The site on interleukin-1 from Marmotini, the ground squirrel tribe, posed a problem of mixed chemistry. Its strands displayed aromatic and aliphatic side chains among small hydroxyl groups, next to loops rich in serine and threonine. A binder had to cover the greasy parts without depriving the polar groups of hydrogen bonds. The starting point was a helical minibinder of 70 residues.

Target sequence: RIKSVTCSKFLIRDPNQQVLVLEGGVLKAVPDRHTRTGEIFYIATSKETSSISSGSTTEANHIFLAVCKGKLCLCCDKVKEPKCPLLELKNKNISELNSLDEEYSLPFTFIQEMVGSYFTLESAANPGCFICTSKTPMQPVGMTKEPGKENNTQFKFQIANADLNSTHSG

Starting binder: QSESWFELRQLRFILQVVAVDNKSMSEEEKRRILRDILGRVKDIARSSAGDEEIEELAELVQRFIERLMQ

Computed backbone of the complex, before any changes:
Amino acid sequence: RIKSVTCSKFLIRDPNQQVLVLEGGVLKAVPDRHTRTGEIFYIATSKETSSISSGSTTEANHIFLAVCKGKLCLCCDKVKEPKCPLLELKNKNISELNSLDEEYSLPFTFIQEMVGSYFTLESAANPGCFICTSKTPMQPVGMTKEPGKENNTQFKFQIANADLNSTHSG
Amino acid sequence: QSESWFELRQLRFILQVVAVDNKSMSEEEKRRILRDILGRVKDIARSSAGDEEIEELAELVQRFIERLMQ
Repeated sequence: RIKSVTCSKFLIRDPNQQVLVLEGGVLKAVPDRHTRTGEIFYIATSKETSSISSGSTTEANHIFLAVCKGKLCLCCDKVKEPKCPLLELKNKNISELNSLDEEYSLPFTFIQEMVGSYFTLESAANPGCFICTSKTPMQPVGMTKEPGKENNTQFKFQIANADLNSTHSG
Repeated sequence: QSESWFELRQLRFILQVVAVDNKSMSEEEKRRILRDILGRVKDIARSSAGDEEIEELAELVQRFIERLMQ
């Protein structure tokens, strides 16, 4: 029995009534209308904590994100300036990420921060780069260095009803 | 960092999501989830007696949950 990795399950939406889905191996934002619910994201807390935020406490969460029951992890490898990094999905089980040394888990780490009623997801490997969606429907979920411009970087998380406290491992 | 510390951080994240949820849950379901989280936070605090950092975090989370359940 695998006890160790506590995952929470969510749907993720943007403020433009789009839900995140997996299509053809690519995360996309699509109108949240009469289609099925979005892709279920599996989220786990990273053991690596940074206290580099300026506040009096570490308010941000360091998390890993995965789809496909934790088997496809979101990854943002470090890139050389001035390039913007790419958001990728890697075949790796989210349960394995905390067993890696920080250097190897960092590309899978996102800094989640609450902003009002929304959350932002910043690449820990690429500071200043945020997960984003386009206002144009059916576009891939990507990364941006310019939050608040044409791309949305704020998300709502919706708890999956059946699995709030799921340590349910196969 | 202990397994209890990681669990409290995960519960805090879930709590933040619940706190800002406007429409995906009924008030009854929200209250039920908050009660379950509160129970788990109290269990963690009890099992980690003597760990000041965990006790402090658990108390803050407990107070936040109780305010949301009003």

All structures and outcomes here were computed, and none has experimental support. Each mutant was built on, and compared with, the best design up to that point, called the reference. Mutations are always in the binder, and the target's residues are marked as such.

In terms of predicted binding, F6G, F13Y and S24A made the binder inferior to the reference. In the first helix, Phe6 had lain against target Lys47, and Phe13 against target Phe10, Ile43, Gln112 and Phe157; the loop residue Ser24 had met target Gln158. The mutant could not be placed reliably. Glycine may have loosened the helix, or the tyrosine hydroxyl may have suited its largely nonpolar surroundings poorly.

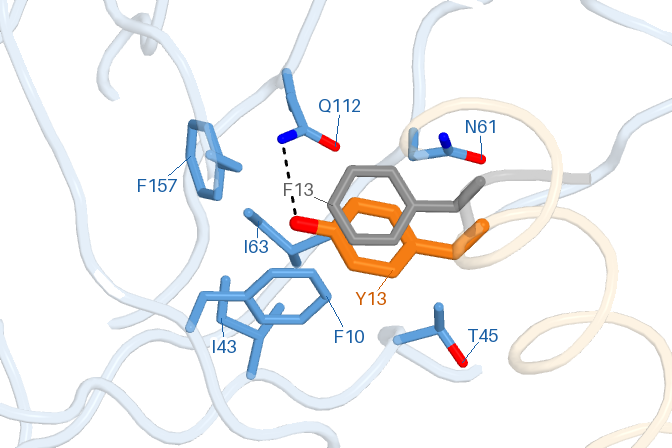
F13Y near target Phe10, Ile43 and Phe157, with the old side chain gray, the new one orange and target residues blue. The close-ups each come from a single predicted structure, whose polar contacts are dashed; the description keeps to bonds found in a majority of the models.

F13N, V17L and S24N appeared, in the model, severely detrimental to binding. Again no dependable complex emerged. Val17, a helical turn beyond Phe13, had nestled among target Phe10, Phe119, Phe157 and Ile159. A polar asparagine and a bulkier leucine could both have upset this hydrophobic core.

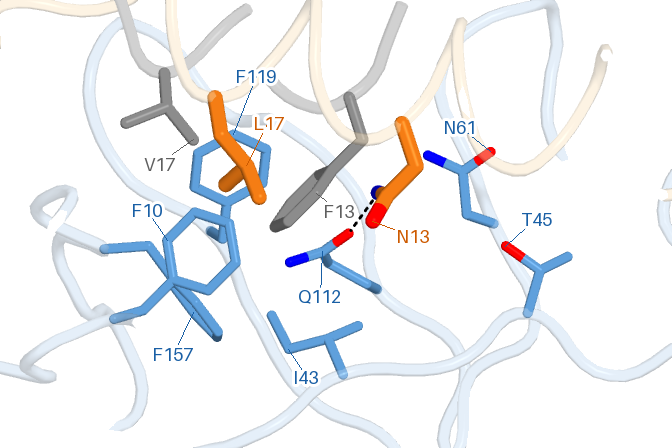
F13N and V17L with target Phe10, Ile43, Phe119 and Phe157.

R9N, R12I and N22E, applied to this binder, yielded a much tighter predicted binder, which became the reference. Both first-helix arginines gave up hydrogen bonds, Arg9 to target Thr49 and Arg12 to target Asn61, and their replacements made only light contact. In the loop, where Asn22 had no steady partner, Glu22 formed a salt bridge with target Lys156. Binder Trp5 settled onto target Thr45 and Thr49, and Phe6 onto that same Thr45. Shorter side chains may have let the aromatic rings approach, although the charge pair could also have contributed.

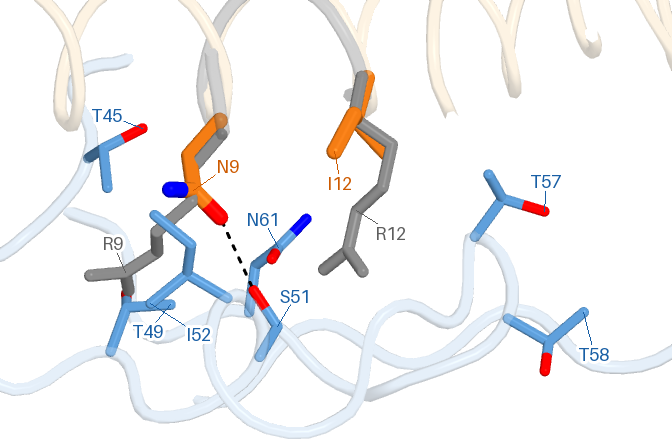
R9N and R12I with target Thr45, Thr49, Thr57 and Asn61.

Per the model, V20A, M25Q and R40L probably impaired recognition of the target severely. Ala20 kept valine's contacts with target Ser117 and Phe119, but Gln25 only grazed target Ile159, which methionine had covered. In the second helix, Leu40 retained target Leu164 and exchanged target Asn165 for Val5. Binder Trp5, Phe13 and Ile14 also lost some packing, suggesting a loosening across the interface.

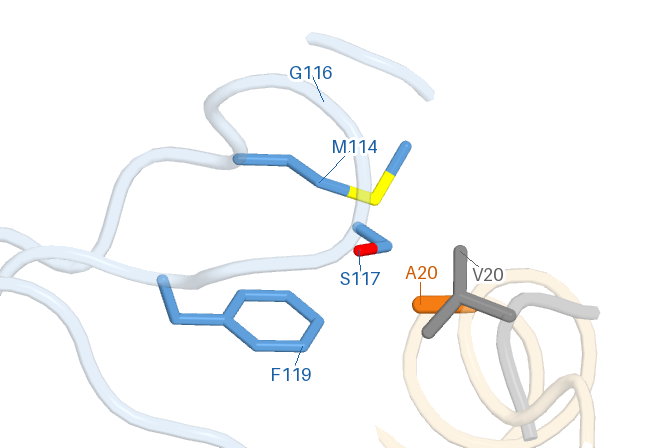
V20A with target Met114, Ser117 and Phe119.

Introduced into this binder, F6Y, E7S and E53I were a major predicted setback for binding. Tyr6 gained a hydrogen bond to target Asn98 but left target Thr45, and binder Trp5 came away from target Thr45 and Thr49. Positions 7 and 53 had little contact before and none that lasted afterward. The new bond may not have repaid the lost packing.

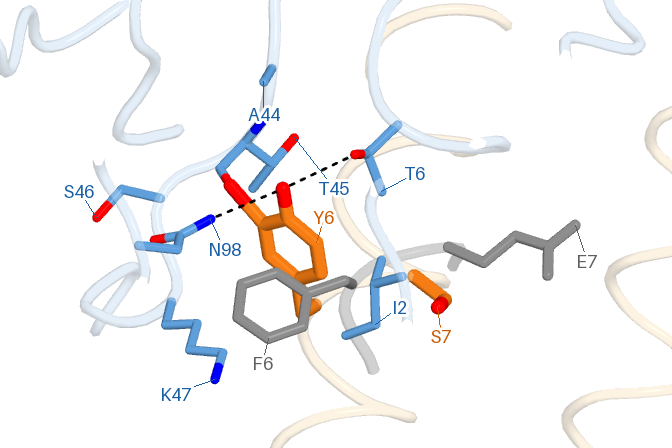
F6Y and E7S with target Thr45, Ser46, Lys47 and Asn98.

For predicted binding, F13L, E29Q and R40K made the binder superior to the reference, and all three were carried forward. Leu13 left the aromatic cluster that phenylalanine had occupied and rested on target Asn61 and Ile63. Binder Gln16 regained a hydrogen bond to target Asn61, and Val20 reached target Met114. Position 29 stayed clear of the target, while Lys40 only brushed target Leu164, where arginine had packed. A smaller hydrophobe at 13 may have seated the helix better, though it was not tested alone.

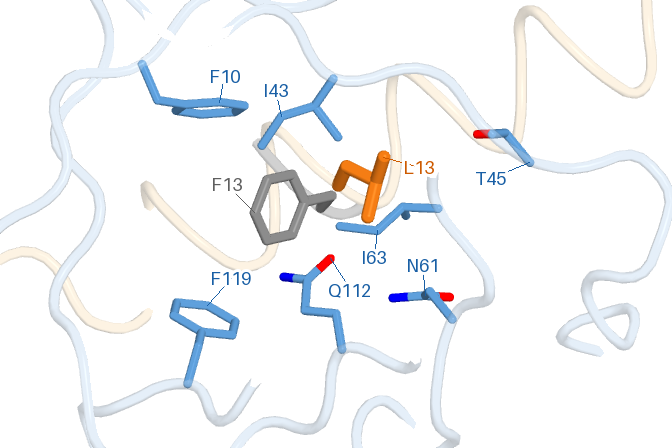
F13L with target Phe10, Ile43, Asn61 and Ile63.

F6I, I12K and D36E appeared inconsequential for predicted binding. Ile6 kept target Lys47 and Asn98 but lost Thr45, and Lys12 traded packing on target Ile52 for a hydrogen bond to Asn61. Glu36, in the second helix, newly engaged target Leu164 and Asn165, although it approached the like-charged target Asp163. Binder Trp5 lost its threonine contacts while Glu7 gained contacts near the target's N-terminus, so gains and losses may have cancelled.

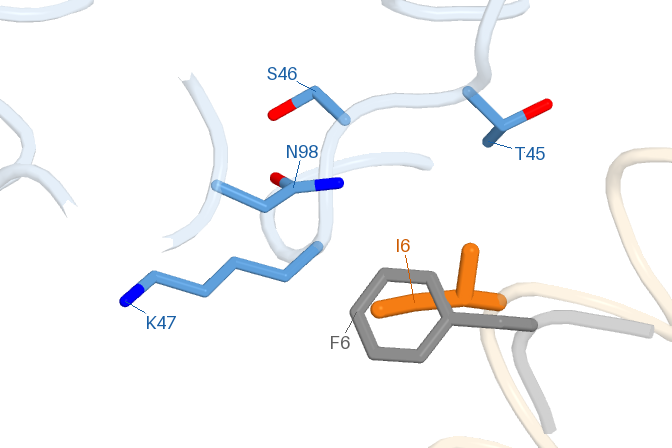
F6I with target Thr45, Lys47 and Asn98.

Q10N, Q16E and F64A yielded a much looser binder in the prediction. Gln10 had hydrogen-bonded to target Ser8 and Thr45 and to the backbone of target Ile43 and Thr45; the shorter Asn10 reached only Thr45. Glu16 kept target Asn61 and Phe119 but lost glutamine's bond to the backbone of target Thr57. Ala64, in the third helix, also let go of that threonine. Any of these losses could have mattered.

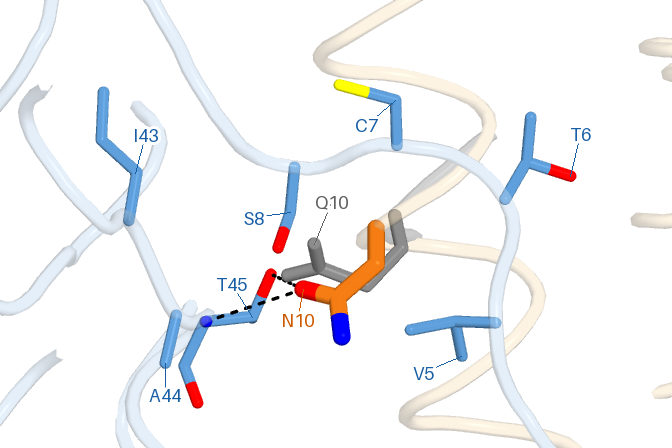
Q10N with target Ser8, Ile43 and Thr45.

According to the model, I14V, V20A and S26T probably left recognition intact. Val14 made only glancing contacts where isoleucine had packed on target Ser8 and Leu164. Ala20 lost target Met114 but kept Ser117 and Phe119, and position 26 remained out of contact. Binder Glu22 gained a hydrogen bond to target Ser117, perhaps offsetting the trimming.

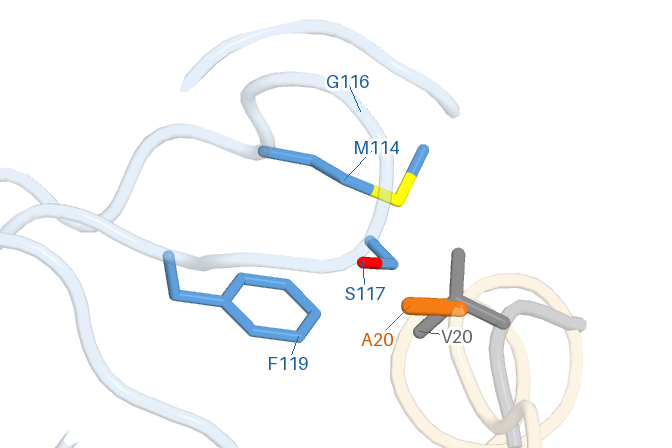
V20A with target Met114, Gly116, Ser117 and Phe119.

I14T, L60M and R67K were a neutral change for computed binding. Thr14, like valine, merely skimmed the target, suggesting that isoleucine's full bulk was dispensable. In the third helix, Met60 grazed the target loop around Gly55 as leucine had, and Lys67 gave up a marginal contact with target Thr57. Binder Met25 picked up target Leu164, which Ile14 had covered.

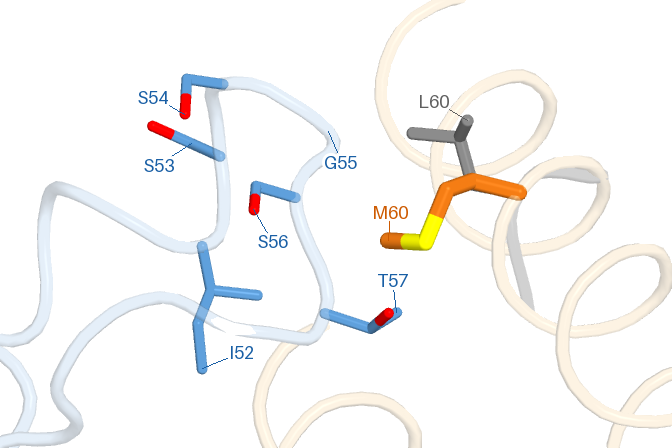
L60M with target Ile52, Gly55, Ser56 and Thr57.

In modelled binding, V20A, M25L and M69D put the binder on par with the reference. Ala20 again kept target Ser117 and Phe119, Leu25 touched target Ile159 more lightly than methionine, and position 69 had no partner. Since V20A had now been tolerated twice, the earlier decline with it more likely came from M25Q or R40L, although the reference had changed in between.

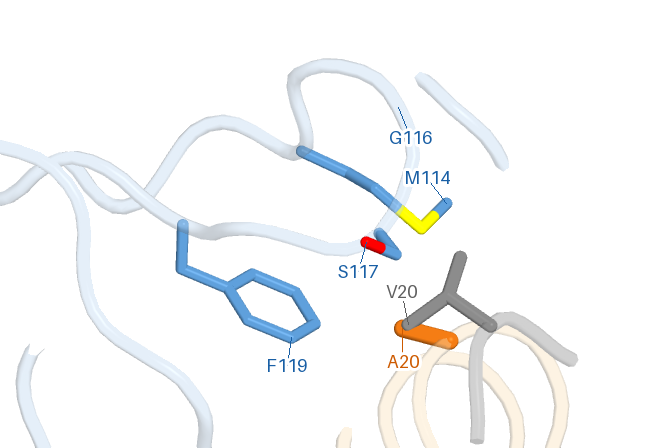
V20A beside target Ser117 and Phe119, with Met114 also drawn.

N9L, L13G and E22D appeared highly detrimental to predicted binding. The model found no trustworthy arrangement, so the new contacts were unknown. Asn9 had rested on target Thr45, and Glu22 had lain loosely near target Lys156. Glycine at 13 was a plausible cause, since it removed the side chain that met target Asn61 and Ile63 and also tends to destabilize helices.

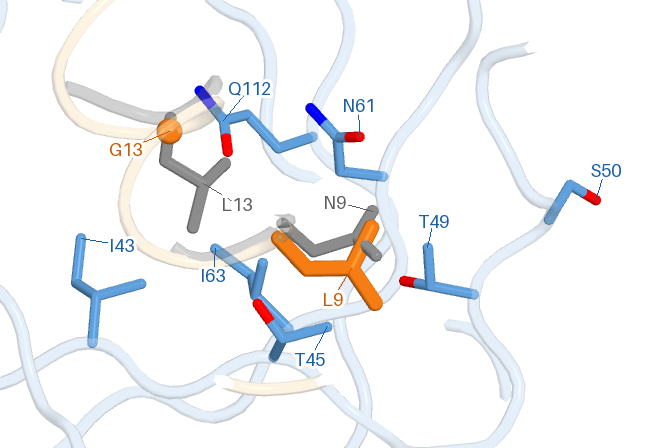
L13G and N9L laid onto the reference's pose, with target Thr45, Asn61 and Ile63.

Q1H, V18M and L57V yielded a binder predicted to be far looser. His1 grazed target Lys47 as glutamine had, and Met18 actually improved contact with target Ile159. However, Val57 in the third helix largely withdrew from target Ile52, while binder Trp5 lost target Thr45 and Thr49, and Leu13 lost target Asn61. Either added bulk at 18 or reduced support at 57 could have unsettled the first helix.

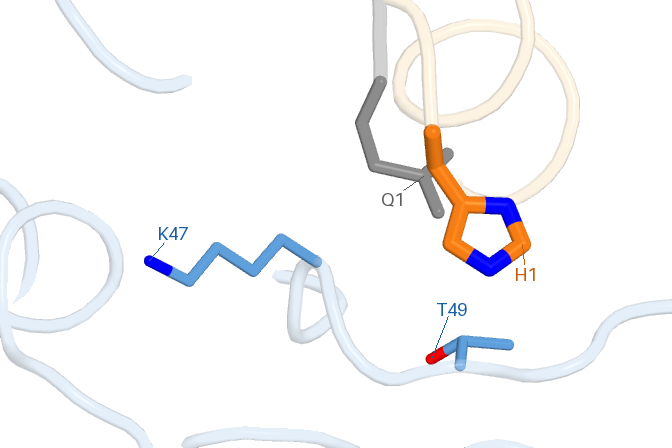
Q1H with target Lys47 and Thr49.

Per the model, W5F, L60R and F64A probably impaired recognition greatly. Trp5 had spanned target Thr45, Lys47 and Thr49, whereas Phe5 only brushed target Ser50. Arg60 made little contact, and Ala64 abandoned target Thr57. The binder shifted, with Leu13 moving from target Asn61 and Ile63 to Phe10. Shrinking both aromatic side chains presumably removed supports that had held its orientation.

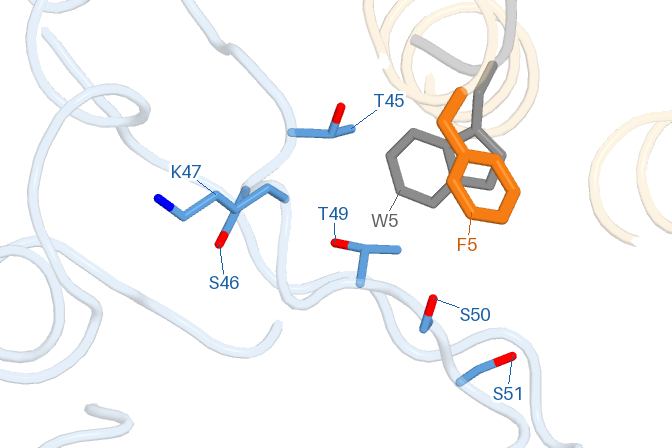
W5F with target Thr45, Lys47, Thr49 and Ser50.

W5R, I14V and M25L were a large setback for modelled binding. Arg5 found no steady partner, Val14 made light contact, and Leu25 moved from target Ile159 to Leu164. Binder Leu13 again slid toward target Phe10. Because I14V and M25L had each occurred in neutral mutants, W5R was the likeliest cause: a flexible cation was probably a poor substitute for a flat ring beside target Lys47.

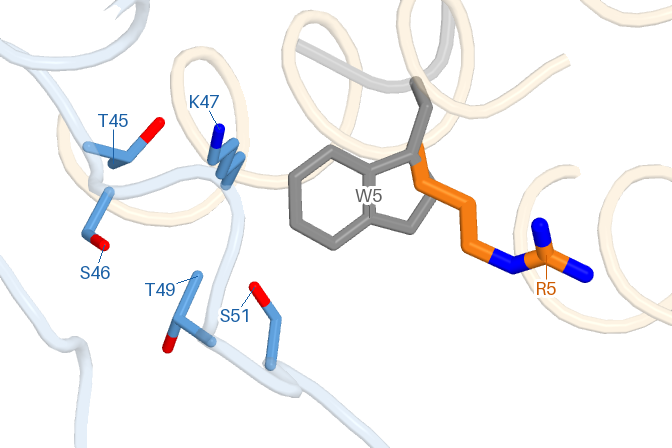
W5R with target Thr45, Lys47 and Thr49.

In predicted binding, N9G, Q10E and V17M left the binder far inferior to the reference. No reliable complex was obtained. Glutamate at 10 lacked the amide hydrogens that glutamine could donate to the target backbone around Ile43 and Thr45. Methionine may have crowded the hydrophobic site of Val17, and glycine may have weakened the helix, but these effects could not be separated.

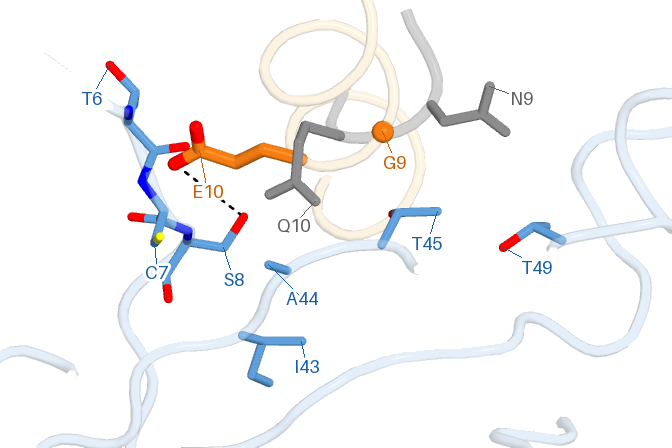
Q10E and N9G with target Ser8, Ile43, Thr45 and Thr49.

Q1R, E22D and E53A appeared to have no real effect on computed binding. Arg1 hydrogen-bonded to the backbone of target Lys47 and Thr49, where glutamine had made scant contact, and Asp22 formed a salt bridge with target Lys156, which Glu22 only grazed in this reference. Ala53 lost a faint contact with target Ser51. Water probably competed well for such peripheral polar interactions.

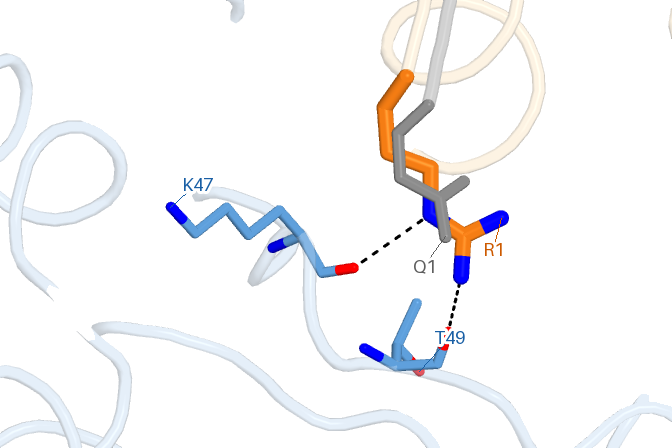
Q1R with target Lys47 and Thr49.

E3D, S4T and F64L yielded a looser predicted binder. Positions 3 and 4 had no steady target contact before or after, and Leu64 packed on target Thr57 as phenylalanine had. The contacts did not explain the decline.

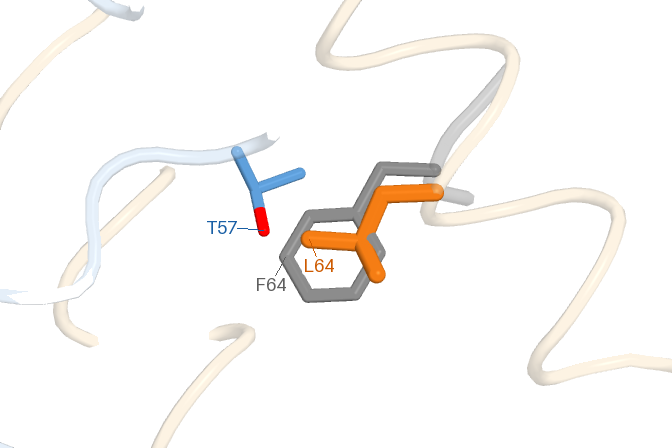
F64L with target Thr57.

According to the model, W5F, I14V and L60R probably impaired recognition. Phe5 held none of tryptophan's contacts, and Val14 and Arg60 touched the target only lightly. Binder Phe6 lost target Asn98, and Leu13 moved toward target Phe10, as it had with every replacement of Trp5. The decline was milder than when W5F and L60R came with F64A, hinting that Phe64 contributed.

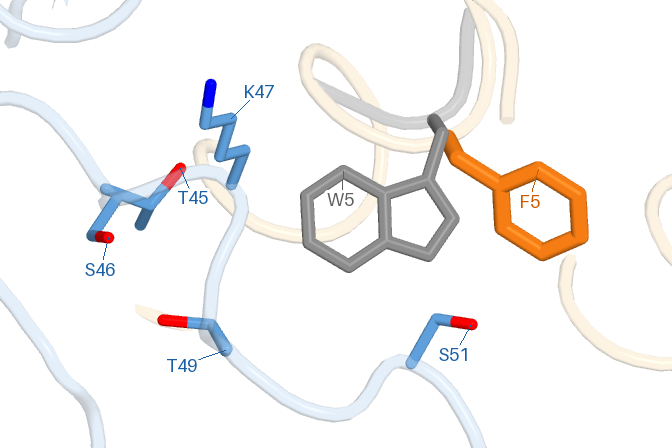
W5F with target Thr45, Ser46, Lys47 and Thr49.

The best design overall carried R9N, R12I, F13L, N22E, E29Q and R40K. It was predicted to bind far better than the starting design, and its interface was modelled with confidence.

Final binder: QSESWFELNQLILILQVVAVDEKSMSEEQKRRILRDILGKVKDIARSSAGDEEIEELAELVQRFIERLMQ

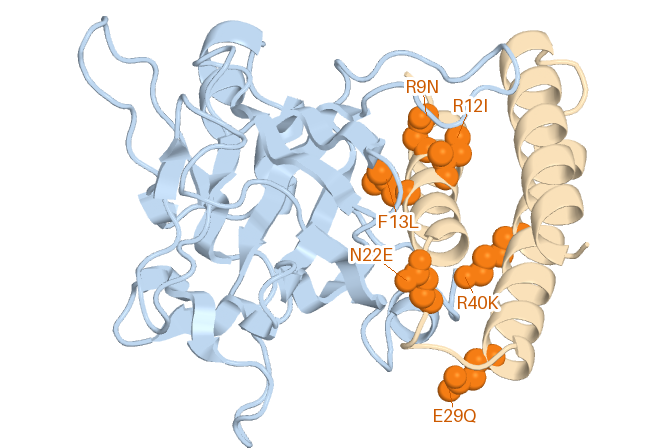
The whole final complex, with the target pale blue, the binder pale orange and side chains that differ from the start as orange spheres.

The predictions favored a first helix that matched the target's changing chemistry along its length, although mutations always came in groups and individual preferences remained inferences. That meant tryptophan at binder position 5, over target Thr45, Lys47 and Thr49, and a nonpolar side chain at 6. Glutamine at 10 supplied the reach and donors for the target backbone, and glutamine at 16 linked target Thr57 and Asn61. Leucine suited position 13 against target Ile63, and compact valine suited 17 among the target's phenylalanines. From the third helix, Leu57 and Phe64 covered target Ile52 and Thr57.

The models also preferred Asn9 and Ile12, together with an acid at 22 near target Lys156, to the original arginines and asparagine. Smaller side chains were tolerated at 14 and 20, and extra polar contacts at the rim brought no net gain. The predictions argued against glycine in the first helix, replacing Trp5, shortening or charging Gln10, polar side chains at 13, enlarging Val17, and trimming Leu57 or Phe64.